User: My minibinder covers a surface of a Rhodobacterales Nudix hydrolase made up of a glutamate-rich helix and nearby loops, with tryptophans among the charged side chains.

Target: MAALCHRGQGDAKEYLLVTSRDTGRWIIPKGWPIRGLSSNETALQEAWEEAGVTKGRASERPIGMYTYQKRRDTGLCIPVETLVYSVSVAEVADEFPEVEERTRKWVNAADAAEMVQEPELKAILRDQ

Starting binder: QTERELVDEYFRLLDEQFRLFRENGVDTGPKGARPAALSAIAGKDLETMREIADLMKIVAREVHQRVKDPALKKEVVRAHGRSLRIERALFH

The two are predicted to dock like this:
Amino acid sequence: MAALCHRGQGDAKEYLLVTSRDTGRWIIPKGWPIRGLSSNETALQEAWEEAGVTKGRASERPIGMYTYQKRRDTGLCIPVETLVYSVSVAEVADEFPEVEERTRKWVNAADAAEMVQEPELKAILRDQ
Amino acid sequence: QTERELVDEYFRLLDEQFRLFRENGVDTGPKGARPAALSAIAGKDLETMREIADLMKIVAREVHQRVKDPALKKEVVRAHGRSLRIERALFH
């Protein structure tokens, strides 16, 4: 599950990107299903763990999906499909679980679309 | 559950995870578990570690949402960051 975190309105609307741990490329917060959480709750959890979103609201239904490549320790890459949930952000913290491993940045939709690499994620951001 | 009980539950789960490391001969010294040593973990215990990791995520979320004491929240946030690094080494 992935979280497309946003704040602000109109021309000031911004989207939260983080660096991946393995390659340092720009992504949105994402993670595997968590037992006992719904898909939108999982997206909100990942937004906290990876980007410090402490208060926000995840959409009930996904707004899209995209595929990313996951590199295994064997060197093999596998495609992973992930659902994207919209997260309206009310509050972020400077201290969060992965703060020492991630860089985060608020950017407008056009810049976010250029910074991320997955074609379907670019399309989601451009529709924003 | 009270705020103290939530924090205590998080650390109980963390202690249980480290106990499973010791039972599998995984070095849990100051530098923590290493990727190469983690491949030695028995498959049954690896599955139990996955269940513990998922419970820790749920409890950490509840601490984040319900605990008001900043010092307790900070302890859990820092511990959970270490737990997430362990989870990645085990499963990713």

How do they meet?

Reply: Every structure and binding change discussed here comes from computation, with nothing measured in a laboratory. The binder uses its second and third helices. Helix 2 runs past target Ile34, Arg35, Gln45 and Trp48, while helix 3 covers target Glu49 and the stretch from Glu95 to Glu101.

User: What does the first step, p.Arg85Gln in binder helix 3, do?

Reply: Predicted binding is about the same, so the starting design remains the incumbent. Arginine forms a salt bridge with target Glu101, which glutamine only grazes. That charge pair appears dispensable.

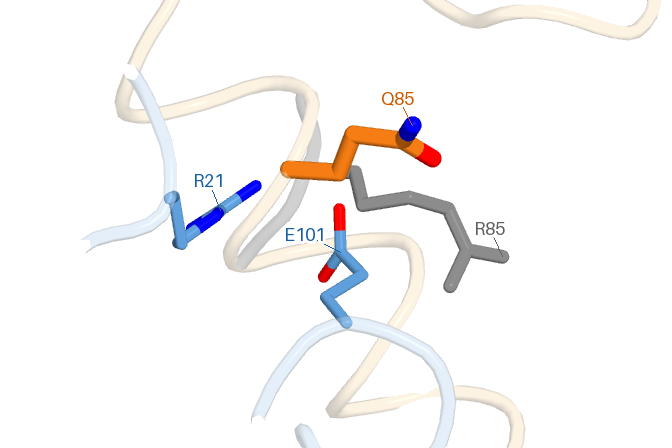
Binder mutation p.Arg85Gln is shown with the old side chain gray, the new one orange, and target Arg21 and Glu101 blue. Each close-up shows one of several predicted models, with close polar atoms joined by dashes; the text counts only contacts that most of the models share.

User: And p.His80Lys, in the same helix?

Reply: The modelled interface deteriorates sharply. His80 nestles against target Trp48, Glu49 and Pro97 and hydrogen-bonds to Glu49. With lysine, the binder cannot be placed reliably. A flexible cation probably cannot replace the fit of the compact ring, even beside an acid.

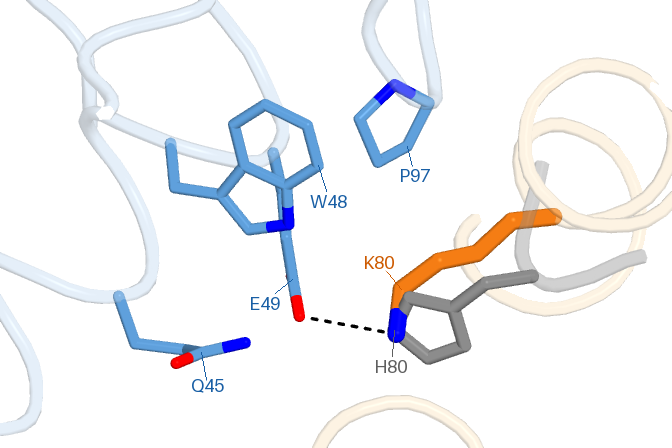
Mutation p.His80Lys is shown with target Gln45, Trp48, Glu49 and Pro97.

User: What about p.Lys57Arg in helix 2?

Reply: This mutation is expected to enhance affinity, and it gives a new incumbent. Arginine keeps lysine's contact with target Ile34, backbone hydrogen bond to Gln45 and salt bridge to Glu49, and adds a bridge to Glu46. Binder Arg88 also pairs with that glutamate now. The broad guanidinium group seems suited to spanning neighbouring acids.

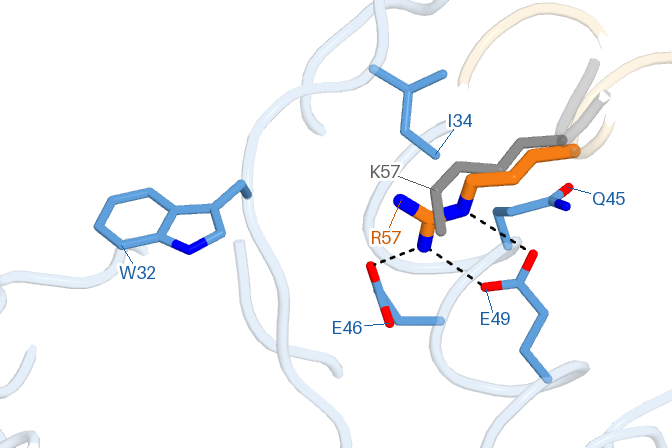
Mutation p.Lys57Arg appears with target Trp32, Ile34, Gln45, Glu46 and Glu49.

User: How does p.Leu84His in helix 3 fare?

Reply: It is far inferior by the score. Leucine lies against target Glu49 and Glu98, whereas histidine hydrogen-bonds to Glu98 and loses touch with Glu49. Glutamates have nonpolar stems, and covering them may be worth more here than a new polar bond.

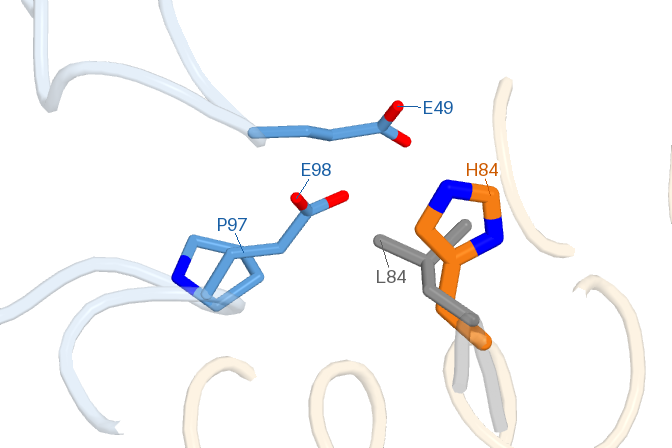
Mutation p.Leu84His is drawn with target Glu49, Pro97 and Glu98.

User: What happens with p.Arg61Met in helix 2?

Reply: The modelled interface holds level, and Arg61 stays. Methionine preserves the contact with target Gln45 and also reaches Trp48, without evident benefit.

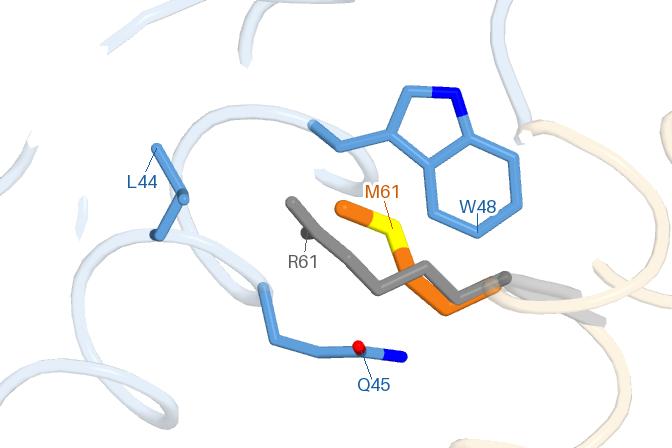
Mutation p.Arg61Met is shown beside target Leu44, Gln45 and Trp48.

User: And reversing a charge on that helix, with p.Asp54Arg?

Reply: Expected affinity hardly moves, so Asp54 stays. Both residues hydrogen-bond to the backbone of target Arg35, but arginine loses contact with Ile34 and brings its positive charge near Arg35. Elsewhere, binder Arg61 gains a salt bridge to target Glu41, while binder Arg88 loses its bridge to target Glu46. These shifts may cancel.

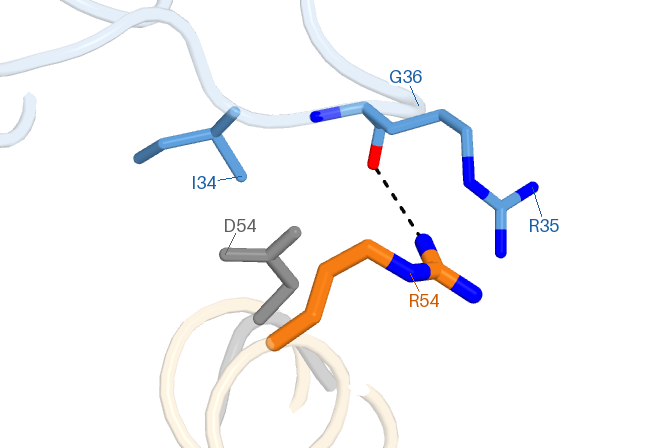
Mutation p.Asp54Arg appears with target Ile34, Arg35 and Gly36.

User: What does p.Ala60Val, also in helix 2, do?

Reply: The variant is predicted to bind worse. Either side chain rests on target Trp48, but with valine, binder Arg61 leaves target Gln45, although binder Arg88 gains a bridge to target Glu49. The branched side chain may be too bulky for this close approach.

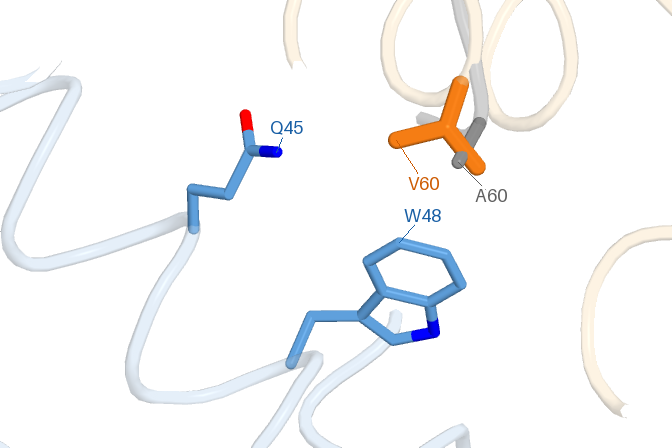
Mutation p.Ala60Val is drawn with target Gln45 and Trp48.

User: How about p.Arg85Lys in helix 3?

Reply: By the score it is equivalent, and the incumbent stands. Lysine still touches target Glu101 but forms no salt bridge, again suggesting that this pairing adds little.

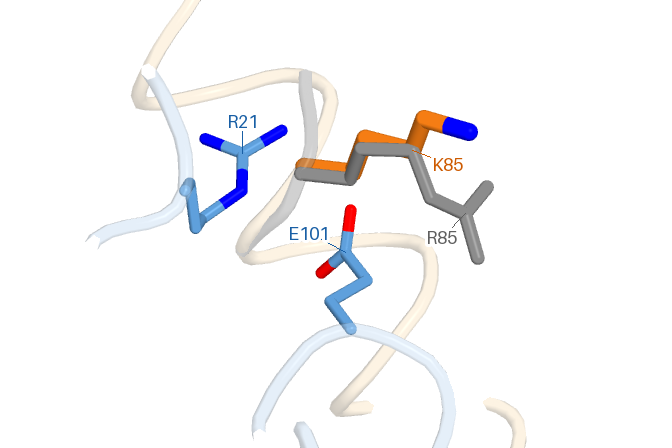
Mutation p.Arg85Lys is shown with target Arg21 and Glu101.

User: And p.Glu47Met in helix 2?

Reply: No real change in affinity is predicted, so Glu47 stays. Its salt bridge to target Arg35 disappears, as does the one from binder Glu51, and methionine finds no lasting partner. Pairing with Arg35 looks optional, though new contacts from binder Ile58 to target Ile34 and Gly36 may compensate.

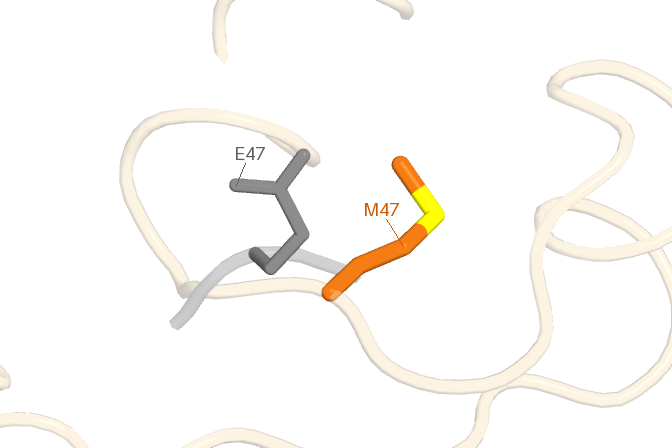
Mutation p.Glu47Met is shown with the old binder laid onto the new pose and no target residue near enough to draw.

User: What if a helix 2 side chain is removed, with p.Arg61Gly?

Reply: The design is predicted to bind about as well, and the incumbent is unchanged. Arginine leans on target Gln45, whereas glycine scarcely reaches Gln45 or Trp48. Together with the methionine result, this suggests that position 61 carries little of the interface.

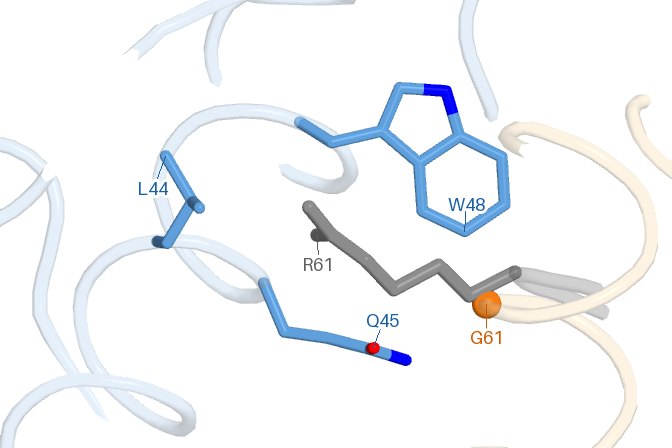
Mutation p.Arg61Gly appears with target Leu44, Gln45 and Trp48.

User: What comes of p.Arg88His in helix 3?

Reply: It roughly ties by the score, and Arg88 stays. Arginine forms salt bridges with target Glu46, Glu50 and Glu98, but also sits near the positive Arg21 and Arg102. Histidine gives up the bridges and hydrogen-bonds to target Arg21 and Asp22. Those bonds and reduced repulsion plausibly offset the loss.

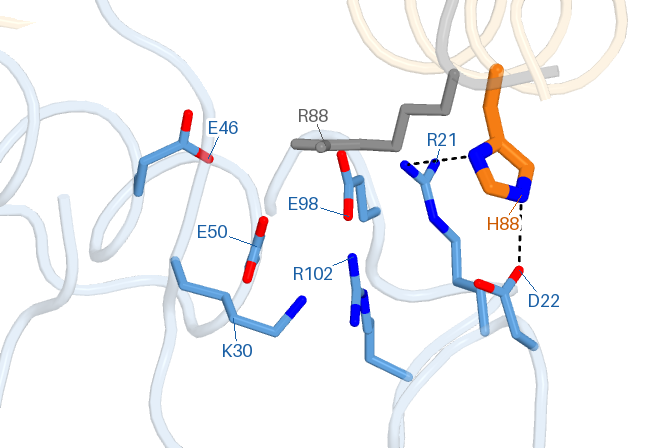
Mutation p.Arg88His is drawn with target residues including Arg21, Asp22, Glu46, Glu50 and Glu98.

User: And p.Arg88Trp at the same position?

Reply: Tryptophan is expected to reduce affinity. It lies against target Arg21 with neither arginine's salt bridges nor histidine's hydrogen bonds. This charged patch appears to need a polar partner.

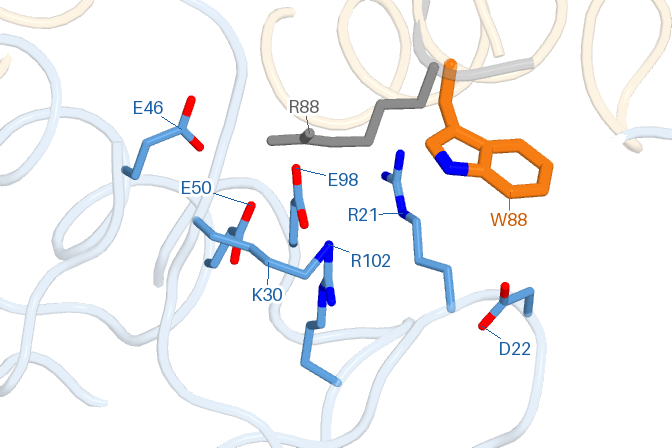
Mutation p.Arg88Trp is drawn with target residues including Arg21, Asp22, Glu46, Glu50 and Glu98.

User: What about p.His92Asp, in the loop at the binder's C terminus?

Reply: The modelled interface improves, and Asp92 joins Arg57 in the incumbent. Histidine makes a backbone hydrogen bond to target Lys70, whereas aspartate forms a salt bridge with it. Binder Arg88 also gains a bridge to target Glu49. Matching the lysine's charge is a likely reason for the gain.

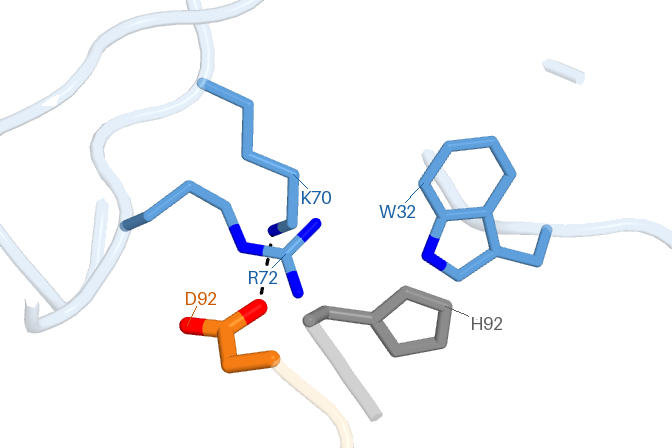
Mutation p.His92Asp is shown with target Trp32, Lys70 and Arg72.

User: How does the step p.Glu87Ser in helix 3 turn out?

Reply: This design is predicted to bind better and becomes the incumbent. Glutamate has no stable partner, while serine settles against target Trp32. Binder Arg50 now also touches that ring and hydrogen-bonds to the backbone of target Pro33, and binder Asp54 hydrogen-bonds to Trp32. Meanwhile, binder Arg88 moves clear of target Arg21. A small, neutral residue may let both helices close around the tryptophan.

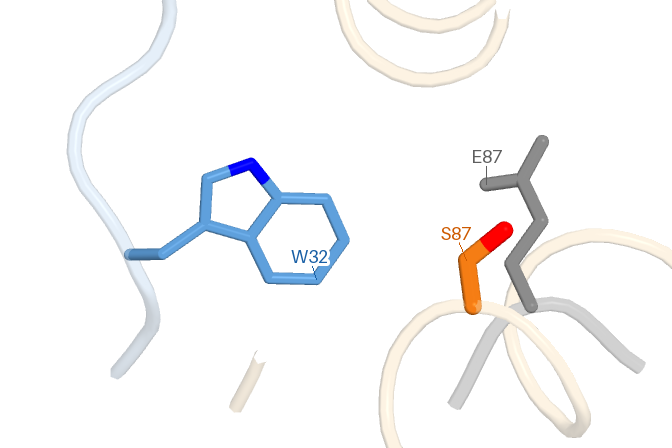
Mutation p.Glu87Ser appears beside target Trp32.

User: And p.Gly81Ile, in the same helix?

Reply: A large loss of affinity is predicted. Glycine only skims target Pro97. Isoleucine presses against it, and neighbouring binder His80 loses both its hydrogen bond and its packing with target Glu49. The added bulk probably levers that histidine out of position.

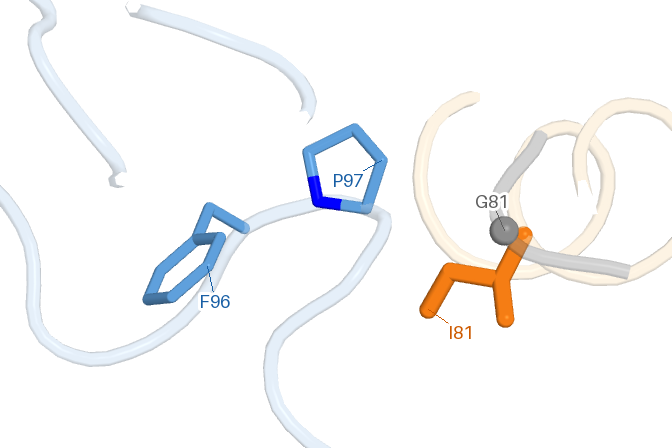
Mutation p.Gly81Ile is shown with target Phe96 and Pro97.

User: What does p.Arg57His in helix 2 do?

Reply: The modelled interface deteriorates. Histidine keeps the contacts with target Ile34 and Gln45, but offers only a hydrogen bond to Glu49 in place of the salt bridges to Glu46 and Glu49. Binder positions 50, 54 and 57 also lose their hold on target Trp32. Given the earlier lysine comparison, reach and a broad positive group both seem to matter.

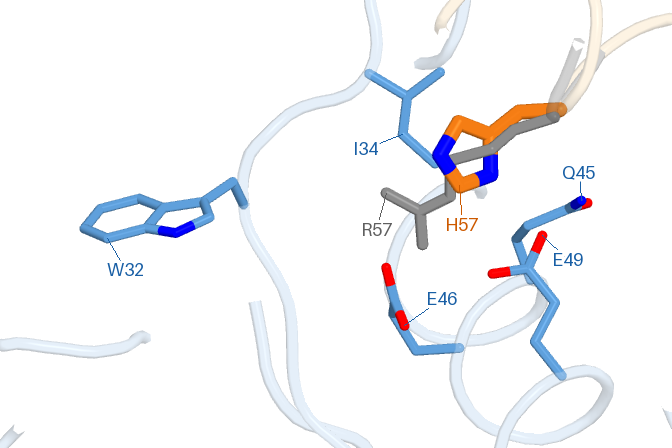
Mutation p.Arg57His appears with target Trp32, Ile34, Gln45, Glu46 and Glu49.

User: How about p.Arg50Lys on that helix?

Reply: Predicted binding is essentially unchanged, so Arg50 stays. Lysine makes only glancing contact with target Trp32 and Pro33, giving up arginine's packing and hydrogen bond. Those contacts are therefore unlikely to explain the gain from Ser87 by themselves.

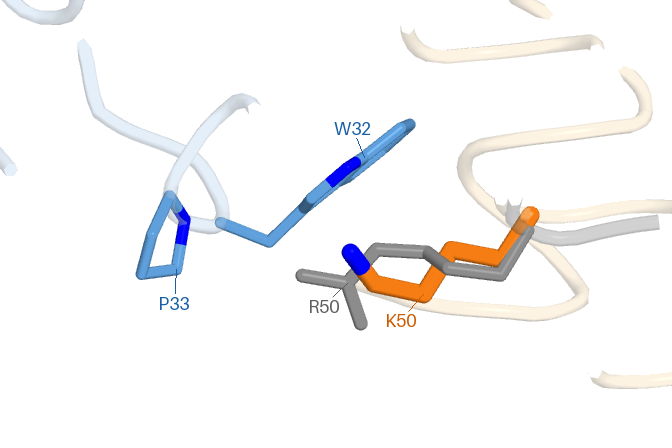
Mutation p.Arg50Lys is drawn with target Trp32 and Pro33.

User: And p.Arg85Tyr in helix 3?

Reply: It is inferior to the incumbent by the score. Tyrosine still touches target Glu101 but loses the backbone hydrogen bond to Arg21, and binder Arg50 and Asp54 disengage from target Trp32. Since glutamine and lysine are tolerated in earlier designs, the bulky ring is a likelier cause than the missing charge.

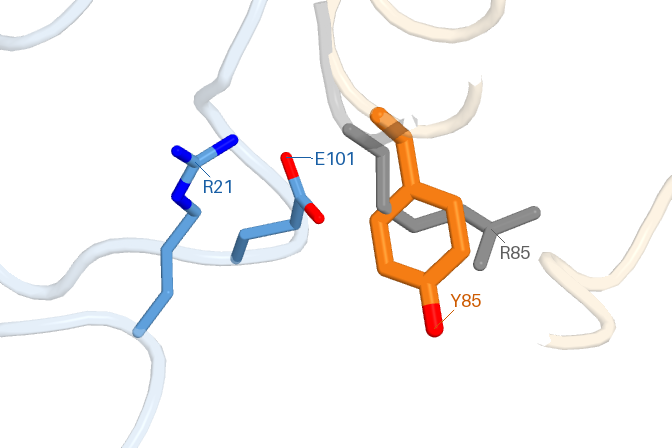
Mutation p.Arg85Tyr is shown with target Arg21 and Glu101.

User: Which design comes out best overall?

Reply: The one carrying p.Lys57Arg, p.Glu87Ser and p.His92Asp. It is predicted to bind far better than the start, and its interface is modelled with confidence.

Final binder: QTERELVDEYFRLLDEQFRLFRENGVDTGPKGARPAALSAIAGKDLETMREIADLMRIVAREVHQRVKDPALKKEVVRAHGRSLRISRALFD

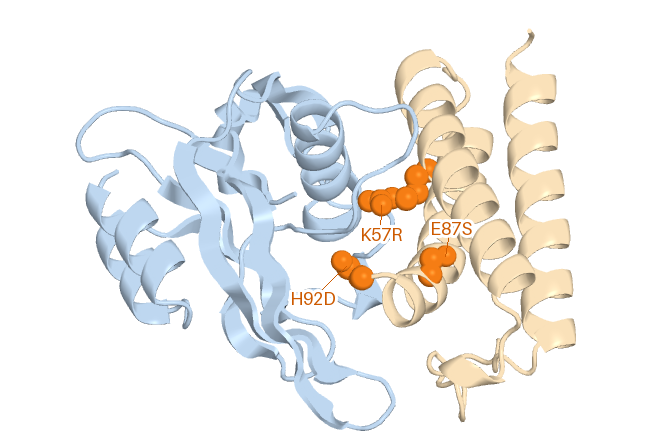
The whole final complex is shown with the target pale blue, the binder pale orange, and side chains that differ from the start as orange spheres.

User: So what does this target want from a binder?

Reply: The predictions favor a closely fitted centre, with binder His80 against target Trp48, Glu49 and Pro97, and binder Leu84 across target Glu49 and Glu98. Around it, they favor arginine at binder position 57 to span target Glu46 and Glu49, and a small, neutral residue at 87 beside target Trp32. An acid at 92 is favored near target Lys70, although in the final model that link is a backbone hydrogen bond and no longer a salt bridge. Position 88 does best with a side chain that makes polar bonds, as arginine and histidine both do.

Binder positions 47, 50, 54 and 61 tolerate the mutations tried, and 85 accepts glutamine or lysine, so a salt bridge in a model is not necessarily an important one. The predictions argue against added bulk at Ala60 and especially Gly81, large aromatic rings at 85 or 88, histidine at 57 or 84, and lysine at 80.